# Shaping a minibinder against an immunity 22 family protein

The target is an immunity 22 family protein from Priestia koreensis, possibly a single domain of it.

Target sequence: MEKQGVVSIWLGTFASTQLLDEYTFISYDEEDDIKAPFFQDFRIDLLDVDDDFMEKEKIEKPSSSLSELLEGVSYDDIIVPQLNSTHLKRSYNTIILLYNYDYKERLRSVGNVDFIAAVHYK

Starting binder, 67 residues: NSLLSEEQEEDLEEVEAAADRGMFSDRVERIIREIREKQRNGELVSPKLKFLLRLIMRRLRELRAQQ

The site combines a short helical stretch of the target, including L46 and L47, with loops carrying Y28, I34, V49 and many acidic residues. The binder faces it with helices 2 and 3. All structures and binding effects described here come from computation rather than measurement.

## Helices 2 and 3 across the site

Trial 1 makes L52I+R54F+R59M in helix 3. Binder L52 grazes target L47, R54 hydrogen-bonds to the backbone of target E30 and E31, and R59 forms a salt bridge with target D45. Predicted binding is much weaker than at the start, and no reliable pose emerges. Removing positive charge beside an acidic surface may contribute.

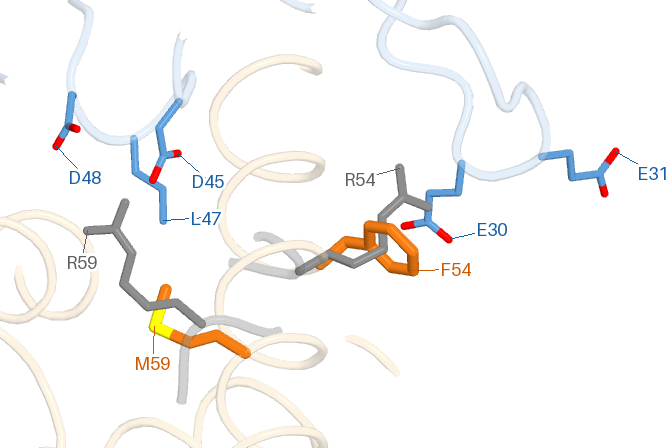
R54F and R59M near target E30, E31, D45 and L47, with old side chains gray, new ones orange and target residues blue. Throughout, dashed lines are the polar contacts of just the one model drawn; only those that persist from model to model count as bonds in the text.

Trial 2 makes R27Y in helix 2. The arginine touches target E2, pairs with D50 and hydrogen-bonds to the backbone of L47 and V49. The substitution appears to boost predicted binding and is carried forward. The tyrosine packs against target L47, V49 and D50, and its backbone hydrogen-bonds to E2. Binder R30 switches from target E2 to D50, while binder S25 gains a hydrogen bond to E2. The ring plausibly suits the nonpolar patch, leaving R30 to supply the charge.

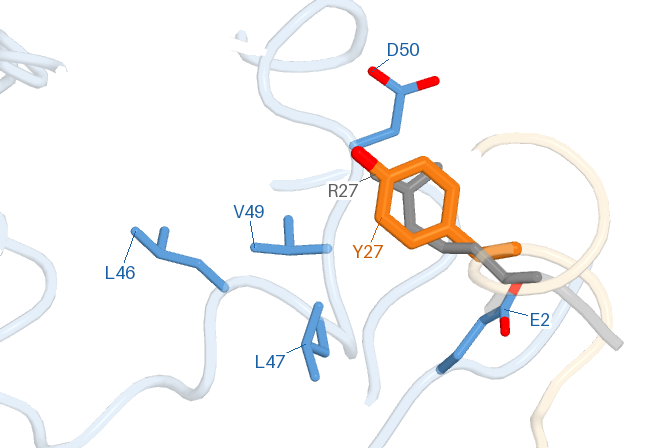
R27Y beside target E2, L47, V49 and D50.

Trial 3 makes P47F+K48V in helix 3. Binder P47 brushes target Y28, while K48 rests on that ring and pairs with target D51 and D52. Relative to the best design so far, the variant is predicted to bind far worse. It has no dependable pose, perhaps because valine cannot form those salt bridges.

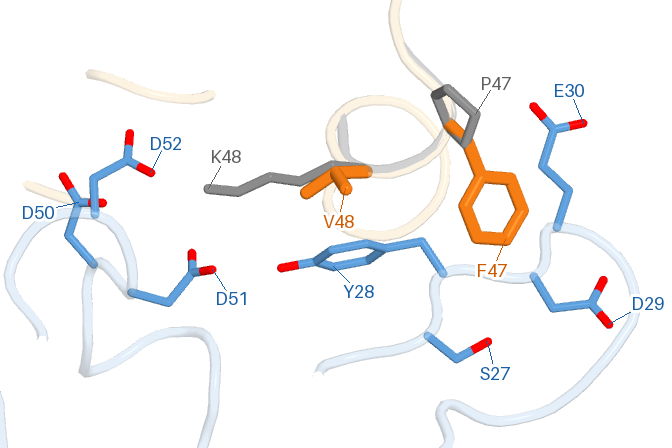
P47F and K48V laid onto the earlier pose, near target Y28, D51 and D52.

Trial 4 makes P47V+K48M+F51V, changing the same pair along with binder F51, which lies against target Y28 and I34. The prediction is for weaker binding. The binder adopts a different pose, with V47 on target D52, M48 on target I26, L46 and V49, and V51 without a steady partner. The lysine's charge may help hold the original orientation.

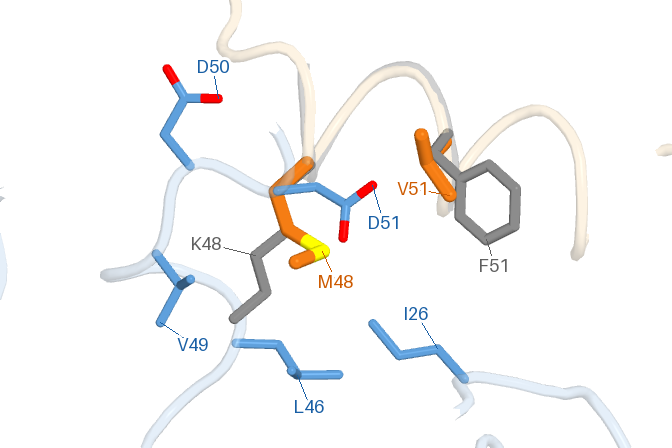
K48M and F51V, with the old binder laid onto the new pose, near target I26, L46 and V49.

Trial 5 makes R30S+R58D. Binder R30 pairs with target D50, while R58 has no steady partner. In the model, the combination appears to compromise binding. Neither new residue holds a contact, and binder K48 loses its salt bridge to target D52. The shift toward negative charge probably suits this acidic site poorly.

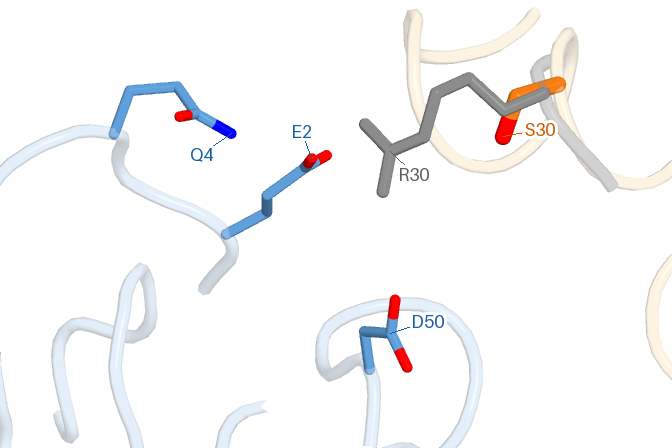
R30S near target E2, Q4 and D50.

## Around the start of helix 2

Trial 6 makes Y27M+P47M, replacing the binder's ring on target L47, V49 and D50 and its proline beside target Y28. The variant is expected to bind far worse. No credible pose results. Flexible methionine may be a poor stand-in for either rigid residue.

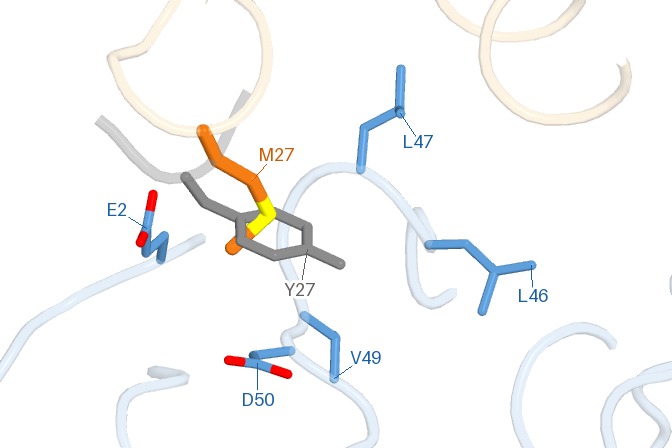
Y27M near target E2, L47, V49 and D50.

Trial 7 makes S25Y in the loop before helix 2, where the serine hydrogen-bonds to target E2. Predicted binding weakens sharply. The model finds no convincing pose, suggesting that there is too little room for a ring.

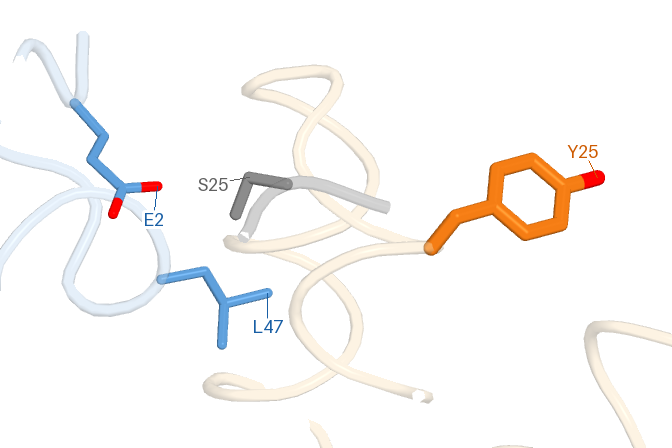
S25Y laid onto the earlier pose, beside target E2 and L47.

Trial 8 makes Y27S+R54I+L55F. Binder Y27 and L55 both touch target L47, and R54 hydrogen-bonds to the backbone of target D29 and E30. Together the substitutions appear to compromise modelled binding severely, leaving no trustworthy pose. Lost ring packing, lost hydrogen bonds or crowding could each be responsible.

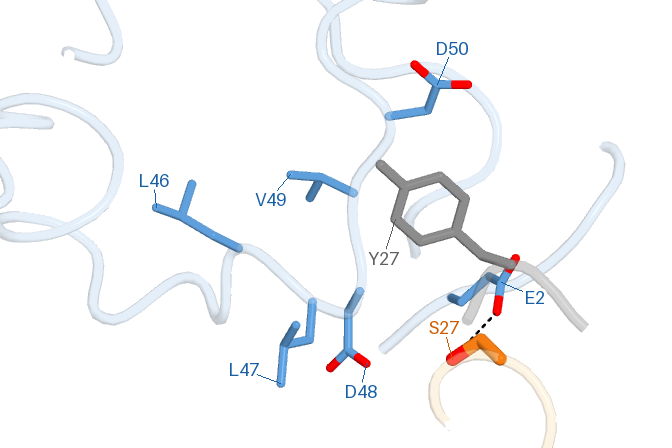
Y27S near target E2, L47, V49 and D50.

## The face over target L47 and Y28

Trial 9 makes D20K+I56A+R59K. Binder D20, in helix 1, has no steady contact, I56 and R59 lie against target L47, and R59 also pairs with target D45. The variant is predicted to bind better, and all three substitutions are kept. A56 and K59 preserve those contacts, while K20 makes none. Binder S25 now packs on target E2 and hydrogen-bonds to the backbone of L47, and binder D26 bonds to E2 through its own backbone. Smaller side chains may allow closer seating, and the added positive charge may help, but the effects cannot be separated.

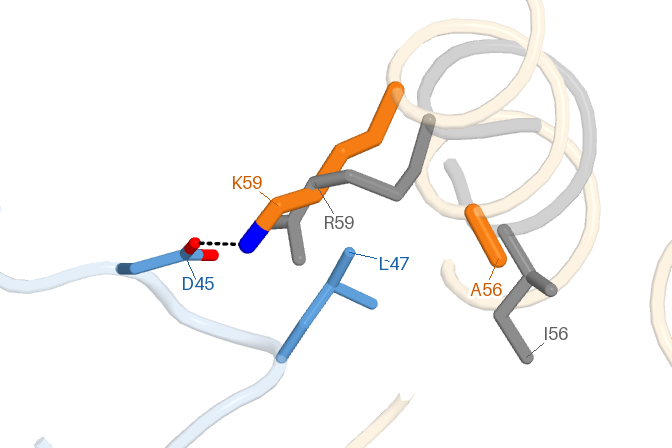
I56A and R59K beside target D45 and L47.

Trial 10 makes Q8E+Y27R+A56I. Binder Q8 has no steady partner, Y27 covers target L47, V49 and D50, and A56 touches L47. Computed binding falls far below that of the best design so far. I56 still meets target L47 and E8 makes no steady contact. R27 reaches target E2, D50 and the V49 backbone, but binder S25 and D26 lose their hold, which may explain the drop.

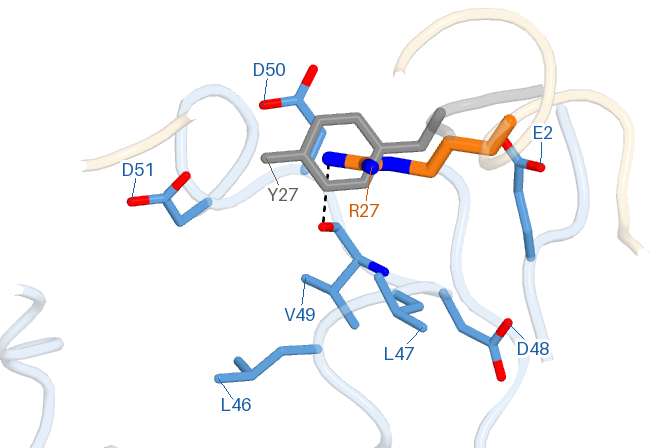
Y27R among target E2, L47, V49 and D50.

Trial 11 makes S5T+F51G. Binder S5 sits in a loop without steady target contact, and F51 now leans on target Y28 and L46. The pair appears to boost predicted binding and is carried forward. T5 has no steady partner, G51 only grazes target Y28 and I34, and binder R58 gains a salt bridge with target D33. Removing the ring might let helix 3 settle, though neither substitution is tested alone.

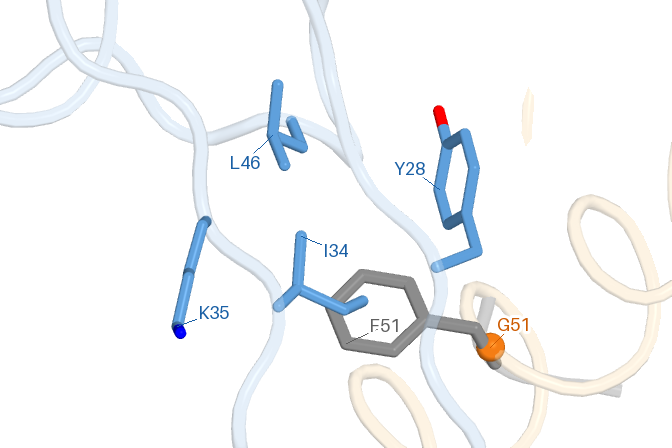
F51G near target Y28, I34 and L46.

Trial 12 makes L52F, where the binder's leucine rests against target Y28. The variant is expected to bind far worse. The phenylalanine contacts target L47 instead, and binder Y27 and A56 both lose that residue. The larger side chain seems to displace useful packing.

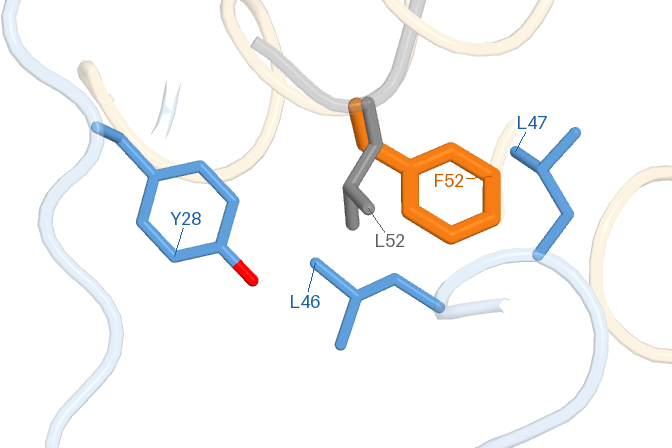
L52F among target Y28, L46 and L47.

Trial 13 makes P47E+A56Q. Binder P47 lightly touches target Y28, and A56 sits on target L47. Predicted binding is greatly weakened, with no reliable pose. An acid near acidic loops and a larger polar group against leucine are both plausible liabilities.

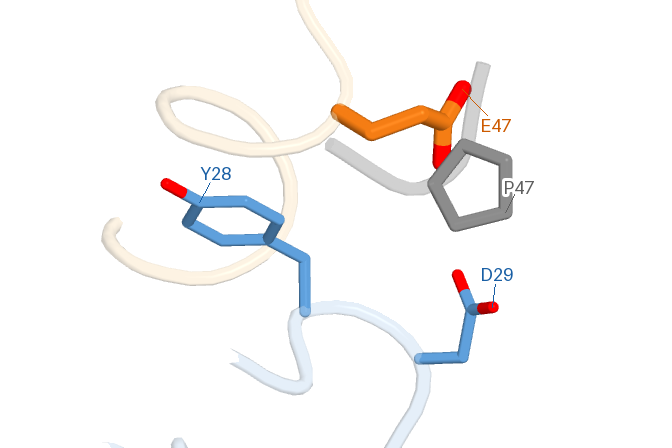
P47E near target Y28 and D29.

## The stretch from target L47 to D50, and nearby E2

Trial 14 makes Y27R alone, replacing the ring on target L47, V49 and D50. In the model, this appears to compromise binding severely. The arginine touches the same residues and hydrogen-bonds to the V49 backbone, and binder R30 gains a salt bridge with target E2. However, binder S25 loses its packing on E2, and the backbone bonds to E2 from positions 26 and 27 disappear. Tyrosine probably helps by positioning this whole segment.

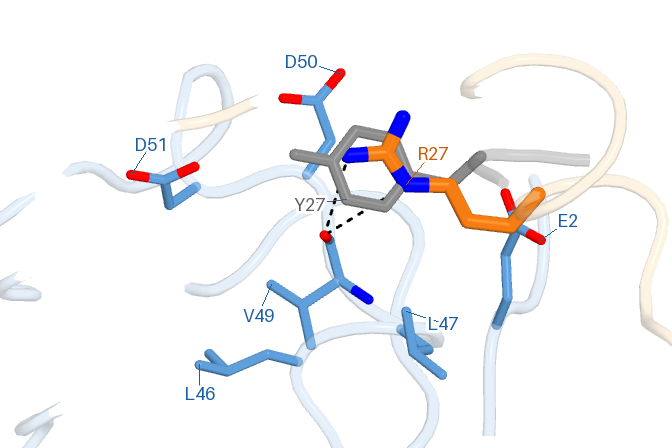
Y27R beside target E2, L47, V49 and D50.

Trial 15 makes L52Y, again replacing the leucine on target Y28. The variant is predicted to bind far worse. The tyrosine contacts target Y28, L46 and L47 and hydrogen-bonds to the V49 backbone. Yet binder Y27 and A56 lose target L47, and K59 loses target D45. As with phenylalanine, the ring seems to gain contacts at its neighbors' expense.

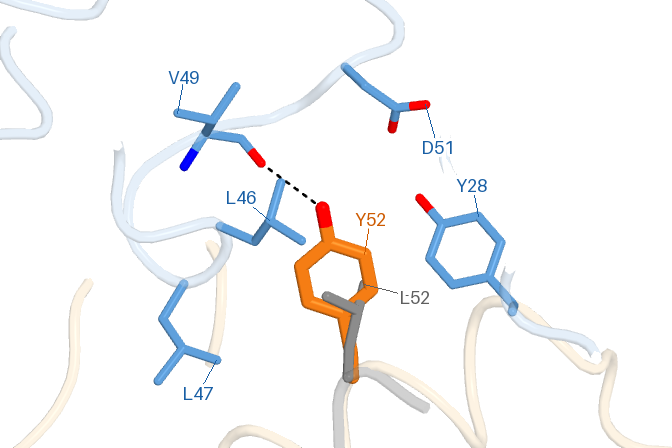
L52Y among target Y28, L46, L47 and V49.

Trial 16 makes S25Q+R30K. Binder S25 touches target E2 and bonds to the L47 backbone, while R30 pairs with target D50. Predicted binding drops steeply, and no dependable pose remains. Glutamine may be too large, as tyrosine seems to be at position 25, or lysine may replace arginine poorly.

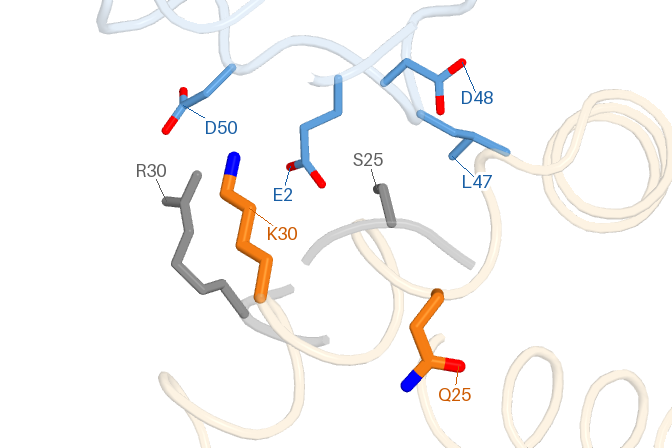
S25Q and R30K laid onto the earlier pose, near target E2, L47 and D50.

## What this target wants from a binder

The best design overall comes from trial 11 and carries S5T+D20K+R27Y+F51G+I56A+R59K. It has a confidently modelled interface and is predicted to bind far better than the start.

Final sequence: NSLLTEEQEEDLEEVEAAAKRGMFSDYVERIIREIREKQRNGELVSPKLKGLLRLAMRKLRELRAQQ

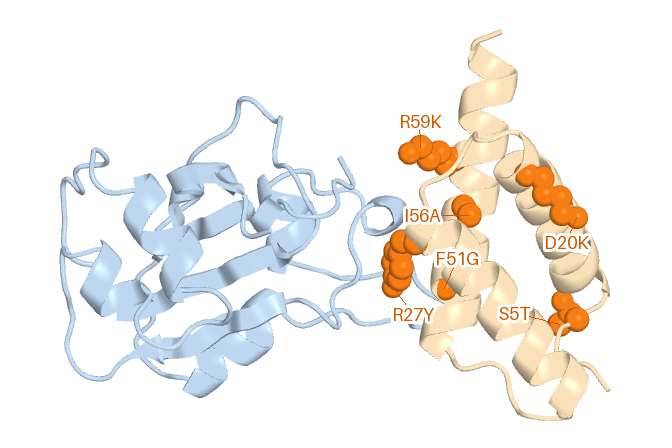
The final complex, with the target pale blue, the binder pale orange and side chains that differ from the start as orange spheres.

The predictions favor close nonpolar packing around target L47, supplied by binder Y27, V28, L55, A56 and the chain of K59. The clearest preferences, each isolated by single substitutions, are tyrosine over arginine at binder position 27, serine over tyrosine at 25, and leucine over an aromatic ring at 52. Small residues at binder positions 51 and 56 also fit, though their individual benefit is uncertain.

Around this core, the predictions favor positive side chains facing the target's acids: binder R30 with target D50, K48 with D51 and D52, R58 with D33, and K59 with D45. They argue against stripping those charges, crowding binder positions 25 and 52, or gaining new contacts at the cost of those with target L47 and E2.